A tryptophan, set in a strand beside an arginine and close to a methionine, is the most distinctive residue of this site on a HIT domain-containing protein from Actinomycetes. The binder is a minibinder of 72 residues. Nothing here is measured: structures and effects on binding alike come from computation.

Target sequence: MSAACTFCRIVAGDAPAQVMARWQDAIAIVPLSPVTEGHVLVIPTVHVVDATEDPRVAGVVMQCAAEYAASVGGALNLITSKGREATQTVFHLHIHVVPRAAADGLPLPWTPQQEQRTA

Starting binder: QRFRVRINGEWIETSFDEAMRILEEAAKNPDRKYRFVAVFPLKSKGAKPVAFVYLNKKGEPKIEYNKKYKKR

In silico complex, binder last:
Amino acid sequence: MSAACTFCRIVAGDAPAQVMARWQDAIAIVPLSPVTEGHVLVIPTVHVVDATEDPRVAGVVMQCAAEYAASVGGALNLITSKGREATQTVFHLHIHVVPRAAADGLPLPWTPQQEQRTA
Amino acid sequence: QRFRVRINGEWIETSFDEAMRILEEAAKNPDRKYRFVAVFPLKSKGAKPVAFVYLNKKGEPKIEYNKKYKKR
């Protein structure tokens, strides 16, 4: 279940990653293609495919992500996706911590609606 | 250069040496409200931590240092 997963290998120390934080039950790493400075993925040490496979694991990972986000400060999004239509490409649960700044150009699902109101 | 660390929900702005003492004290208290404690440069925006407390596989607290800041 875990041997073919890149995130499982990173958690085990069998593949390289830039580690920003650790917990007994999760790590925070820099993604291969960060969308902005400070973008990290918070990943559980156990392999679950997404937030819905084991909600208890999702809860623990969200707590770790919140702790990390609190320690870095500033405005940010905490995002996790389930399934390819939601843009999930690695099927090991991860929570994006995405720092935000004014006019940073990063859209959210509601960004087009908000831009129409302010246009 | 100044540094920041969040302890018990509060931000502390301090020197490198005092920030390291804060991390060492945090590592000794596993029942603290916030398990993750990290030191950042004061004016960082998403920078790597200078150092942070974590738990190893045995549940023992350890401090991981960023090599850029590890030189004493």
């Amino acid at each position: 279940m875990s041997a073919a997963c890149t995130f499982c290998r990173i958690v085990a120390g069998d593949a390289p990653a830039q580690v920003m934080a650790r917990w007994q039950d999760a790590i925070a790493i820099v993604p291969l293609s960060p969308v902005t400075e400070g973008h990290v993925l918070v990943i559980p040490t156990v392999h679950v495919v997404d937030a819905t496979e084991d909600p208890r694991v999702a809860g623990v990972v969200m707590q770790c992500a919140a702790e990390y986000a609190a320690s870095v400060g500033g405005a940010l999004n905490l995002i996790t996706s389930k399934g390819r239509e939601a843009t999930q490409t690695v099927f090991h649960l991860h929570i994006h911590v995405v720092p935000r700044a004014a006019a940073d150009g990063l859209p959210l699902p509601w960004t087009p609606q908000q831009e129409q109101r302010t246009a | 250069q100044r540094f920041r660390v969040r302890i018990n929900g509060e931000w502390i702005e301090t020197s490198f040496d005092e920030a390291m003492r804060i991390l060492e004290e945090a590592a000794k208290n596993p029942d603290r409200k916030y398990r993750f404690v990290a030191v950042f440069p004061l004016k960082s925006k998403g920078a790597k931590p200078v150092a942070f407390v974590y738990l190893n596989k045995k549940g023992e607290p350890k401090i991981e240092y960023n090599k850029k800041y590890k030189k004493r």

Each variant is made from the template, meaning the best design so far, and all mutations are in the binder.

What does the loop mutation K48Y do to the starting design, which has no reliable placement on the target and so no assignable contacts? The variant underperforms in silico. Trading a flexible, charged side chain for an aromatic ring leaves the placement unresolved, and any comparison between two such uncertain models deserves caution.

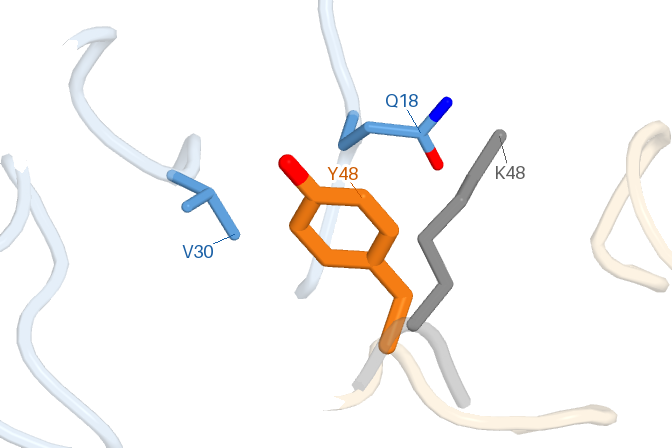
K48Y is shown near target Q18 and V30, with the old binder laid onto the new pose, the old side chain gray, the new one orange and target residues blue. Only one of the repeated predictions is pictured each time, with dashes for its possible hydrogen bonds; the description keeps to bonds found in a majority of the models.

How does R6N+L55H+G59R fare, changing residues with no known partners in strands 1, 4 and 5? It comes out behind in the prediction. The binder still has no dependable position, so contacts cannot explain the result, and no single mutation can be blamed.

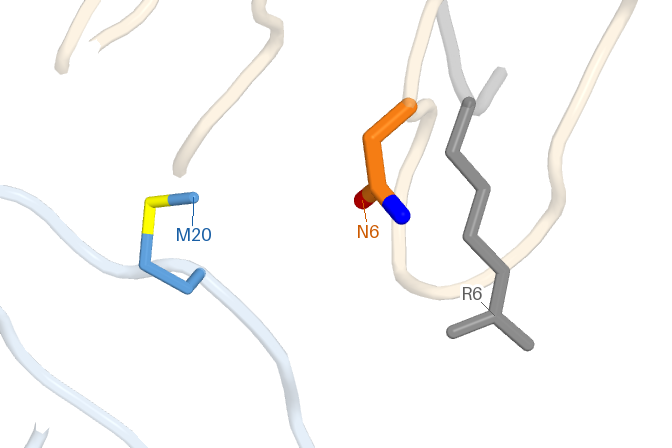
R6N appears with target M20.

What follows from R35Y+F36A+A47M, at three loop positions whose contacts are likewise unknown? The combination is predicted to be deleterious. It replaces a charge with a ring, removes the neighbouring ring and lengthens a small side chain, without producing a trustworthy complex.

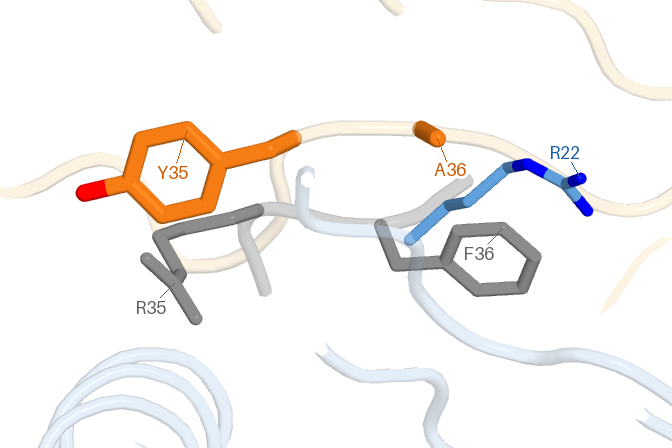
F36A and R35Y are drawn with target R22.

What is the effect of G46F+F52Y+Y54V, which alters a loop glycine and two aromatic residues of strand 4, none with established contacts? These mutations are expected to hurt. Replacing glycine can restrict a loop, but with the binding geometry still uncertain, that explanation is only a guess.

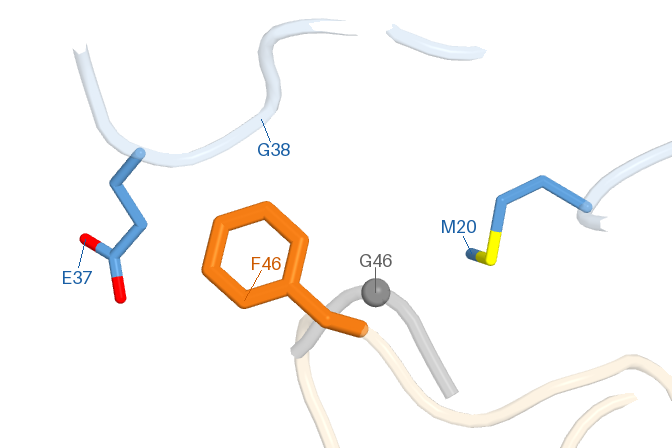
G46F is shown with target M20, E37 and G38.

How does the binder respond to F36K alone, at a loop phenylalanine with no assigned partner? The modelled interaction gets weaker. A hydrophobic ring gives way to a positive charge, though neither design is placed well enough to show why that matters.

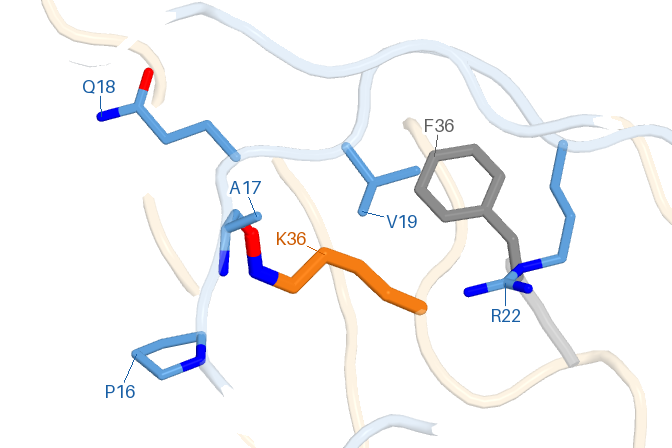
F36K appears with target P16, A17, Q18, V19 and R22.

What about F40M, in strand 3, where the phenylalanine's contacts are also undetermined? This variant underperforms the template in silico. Methionine keeps the position hydrophobic and adds flexibility, but no credible interface emerges to account for the difference.

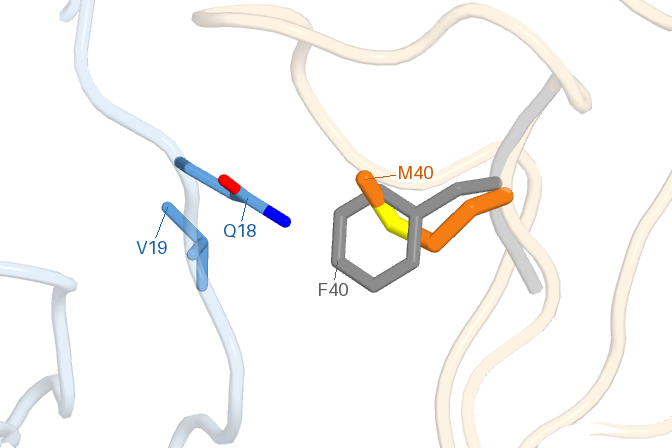
F40M is drawn with target Q18 and V19.

Where does R6I leave the design, replacing a strand 1 arginine that has no known contacts? It falls behind in the prediction, and the starting design remains the template. Isoleucine generally suits strands, yet the binder's position stays unsettled and offers no explanation.

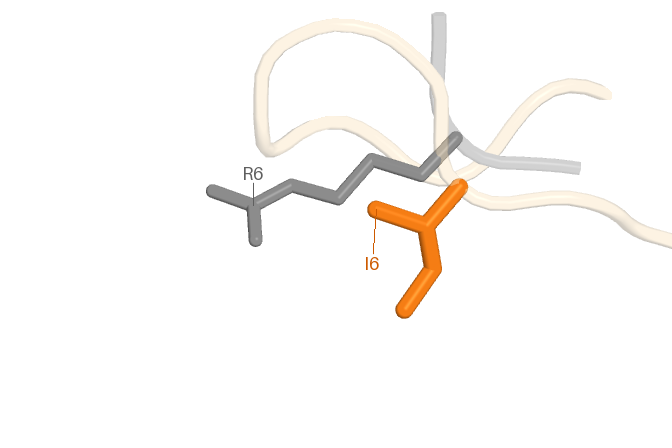
R6I is shown with no target residue close enough to draw.

What happens with R35S+A47R+K48Y, at three loop positions without defined partners? The variant outperforms the template by a wide margin in silico and takes its place. The binder now has a well-defined pose. Its Y48 rests against target M20, V30, G38 and V40 and hydrogen-bonds to the backbone of target G38 and H39. Binder S35 only grazes target W23 and E67, as binder R47 does target E37 and G38.

Tyrosine seems well matched to this spot, offering a ring to the hydrophobic side chains and a hydroxyl to the backbone. Yet K48Y alone is predicted to hurt, so it apparently needs R35S, A47R or both, whose contributions cannot be separated.

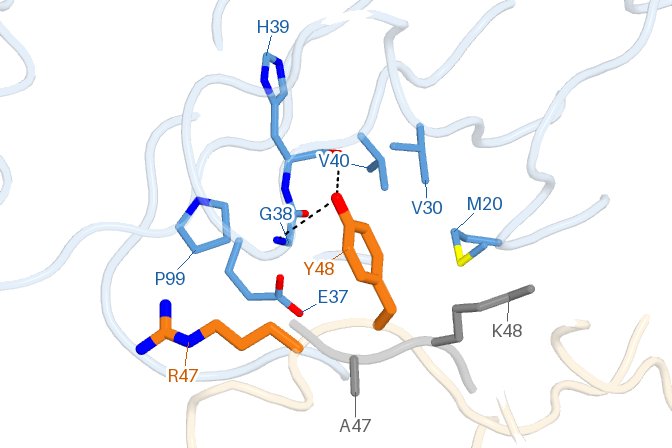
K48Y and A47R are shown with target M20, V30, E37, G38, H39, V40 and P99.

What does N66T do, given that this loop asparagine lies against target M20? The modelled interaction gets stronger, and the mutation joins the template. Threonine keeps that contact, while binder K68 also comes to rest on target M20 and binder Y48 gains packing against target H39. Threonine's methyl group may suit the methionine better than an amide does, or its branched shape may settle the loop.

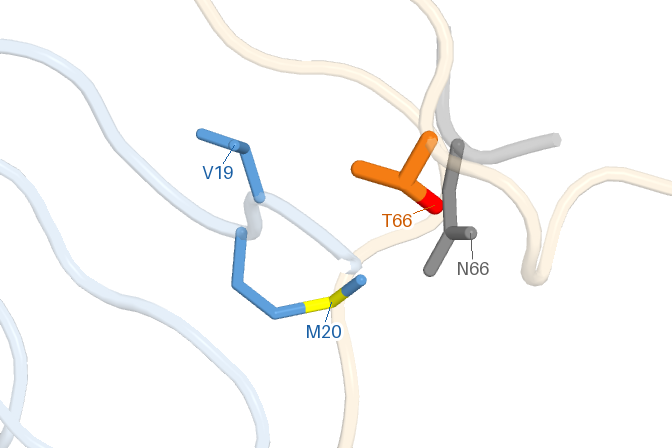
N66T appears with target V19 and M20.

How does L55I fare in strand 4, where leucine only brushes target Q24? It is predicted to be neutral, so the template keeps leucine. Isoleucine makes the same glancing contact, probably too marginal for the difference in branching to matter.

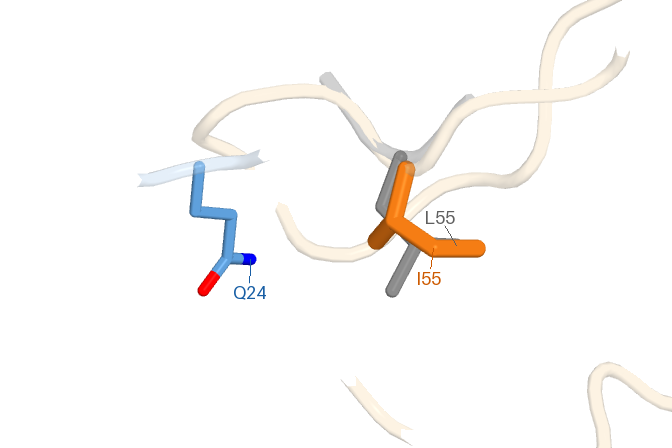
L55I is drawn with target Q24.

What comes of Y54R, at a strand 4 tyrosine that leans on target R22? The mutation is expected to hurt. The new arginine still lies against target R22, but now two positive charges sit close together. Binder N56 loses its backbone hydrogen bond to target Q24, although binder W11 gains contact with target V72. Repulsion is the likely cost, since an aromatic ring can lie favourably against arginine without that penalty.

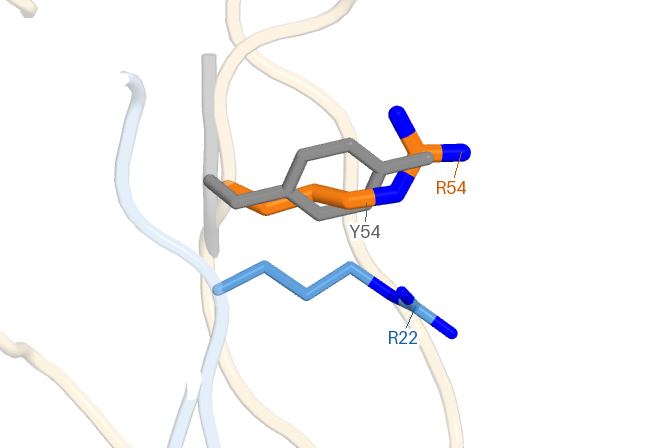
Y54R is shown with target R22.

What is the effect of A27F, in the binder's helix, where alanine has no lasting contact with the target? The variant comes out behind in the prediction. Phenylalanine makes no steady contact either. Elsewhere, binder W11 shifts from target G73 to V72, and binder F52 picks up target V19. These changes do not clearly explain the result, though the larger side chain might disturb the binder's own packing.

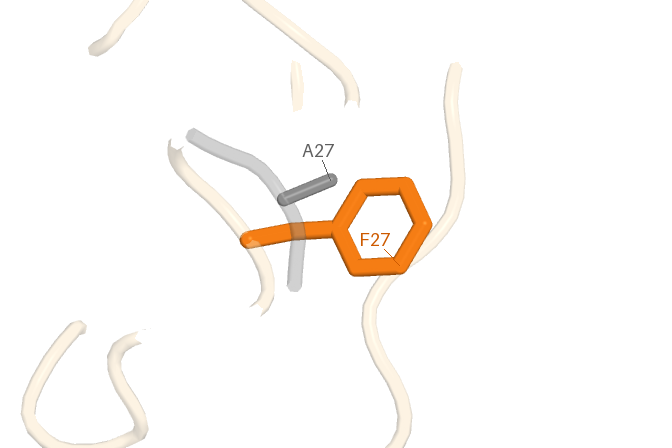
A27F appears with no target residue near enough to draw.

How does F36R+F40T+Y54Q compare, when the template's loop residue F36 nestles among target A21, W23, E67, Y68 and S71 with a backbone hydrogen bond to S71, its F40 covers target S71 and V72, and its Y54 meets target R22? The modelled interaction gets much weaker. The binder can no longer be placed reliably. Replacing three aromatic rings with polar or charged groups probably removes much of the packing, but the loss cannot be assigned to any one of them.

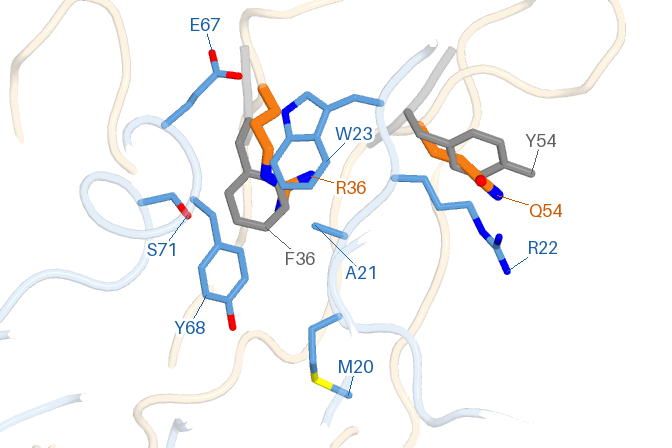
F36R and Y54Q are drawn with target M20, A21, R22, W23, E67, Y68 and S71.

What does F40M do in the current template, where the ring lies on target S71 and V72? This time the prediction is about level, and phenylalanine stays. Methionine holds target V72 but lets go of S71. Binder R6 and W11 gain packing on target S71 and V72 respectively, and binder R47 adds a backbone hydrogen bond to target E37. Meanwhile, binder R4 and K68 lose their respective hydrogen bonds to target S71 and Q18, and binder Y48 loses packing on target H39. The gains and losses plausibly cancel. The same mutation underperforms in the starting design, so this tolerance seems to depend on the surrounding sequence.

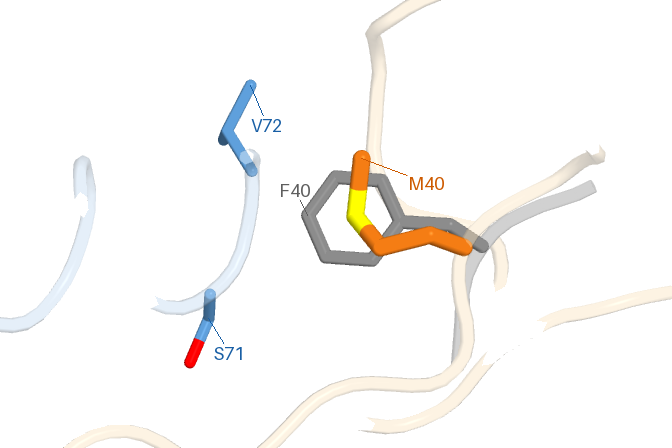
F40M is shown with target S71 and V72.

What follows from R6I+V37L+L55I, where binder R6 touches target A70, binder V37 in strand 3 has no steady partner, and binder L55 skims target Q24? The set is predicted to be deleterious. Binder I6 meets target S71 instead, L37 still lacks a partner, and I55 makes a backbone hydrogen bond to target Q24. Binder S35 gains a hydrogen bond to target E67, but binder Y34 loses its backbone bond to target W23 and both its hydrogen bond and packing with target D25. That loosening may explain the decline. Since L55I alone is neutral in silico, suspicion falls on the other two mutations or on the combination.

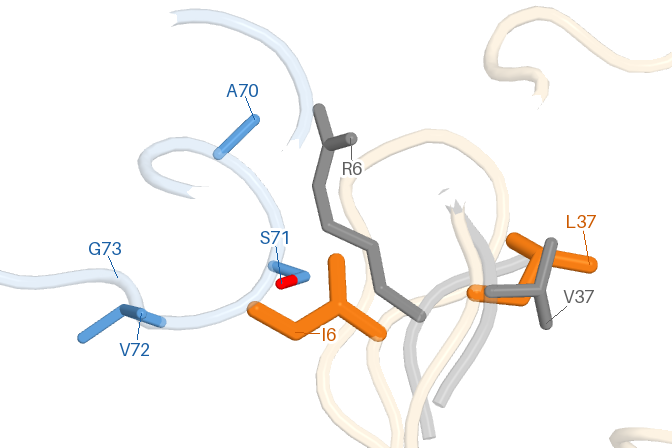
R6I and V37L appear with target A70, S71, V72 and G73.

Where does R4I+F36M+Y54R stand, given that binder R4 in strand 1 hydrogen-bonds to the backbone of target S71 and V72, binder F36 sits against target W23 and Y68, and binder Y54 against target R22? It underperforms badly in silico. No dependable pose remains. Y54R is already unfavourable alone, and the larger drop suggests an added cost from the other two: isoleucine's side chain cannot donate hydrogen bonds, and methionine lacks a flat ring. Their individual shares are unknown.

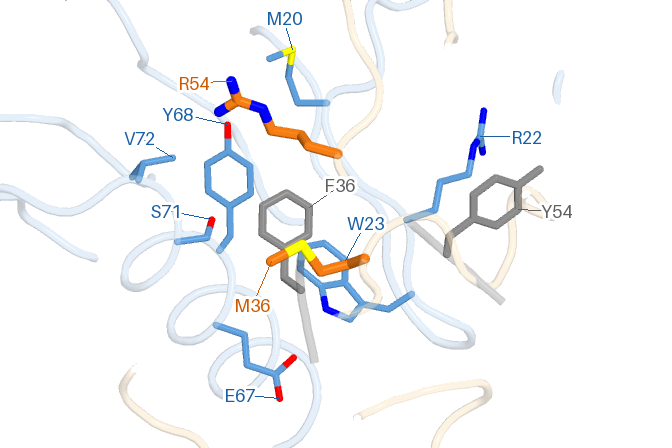
F36M and Y54R are drawn with target M20, R22, W23, E67, Y68, S71 and V72.

What happens with R47G+Y48K+T66K, in loops where binder R47 now rests on target E37 and P99, Y48 fits against target M20, V30 and E37 through V40, and T66 touches target M20? The variant comes out far behind in the prediction. Its position on the target becomes uncertain. Lysine is unlikely to reproduce the tyrosine's blend of ring packing and hydrogen bonding, but the missing side chain at binder position 47 and the new charge at 66 may matter too.

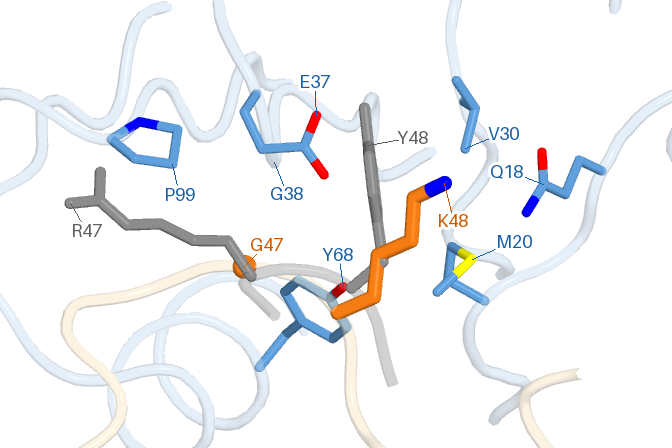
Y48K and R47G are shown with target Q18, M20, V30, E37, G38, Y68 and P99.

The best design overall carries R35S+A47R+K48Y+N66T. It far outperforms the start in silico, and its interface is modelled with confidence.

Final binder: QRFRVRINGEWIETSFDEAMRILEEAAKNPDRKYSFVAVFPLKSKGRYPVAFVYLNKKGEPKIEYTKKYKKR

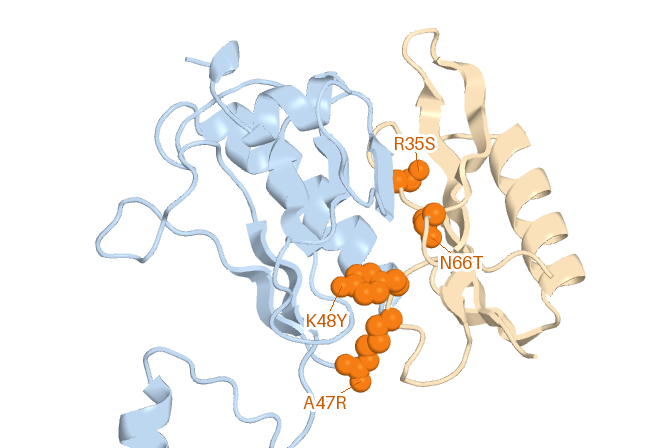
The whole final complex is shown with the target pale blue, the binder pale orange and the side chains that differ from the start as orange spheres.

For this target, the predictions favor a binder that covers the strand from M20 to W23 and brings aromatic side chains to the neighbouring surfaces. Tyrosine at binder position 48 combines packing on target M20, V30 and V40 with hydrogen bonds to the backbone of G38 and H39, though its predicted benefit appears only alongside binder S35 and R47. Threonine is preferred to asparagine at binder position 66, joining binder P49, F52 and K68 around target M20.

Near target W23, the modelled interface uses binder F36 for ring packing and binder Y34 and S35 for backbone hydrogen bonds. Target R22 is met by the rings of binder F52 and Y54 and a salt bridge from binder E64, while target D25 pairs with binder K33. At target S71 and V72, binder R4 donates hydrogen bonds, and binder position 40 accepts phenylalanine or methionine. Several of these roles rest on the modelled structure, without a single mutation to test them.

The predictions disfavor a positive charge at binder position 54 beside target R22, a bulky ring at helix position 27, and combinations that strip the aromatic side chains from binder positions 36 or 48 or loosen the hydrogen bonds of binder Y34.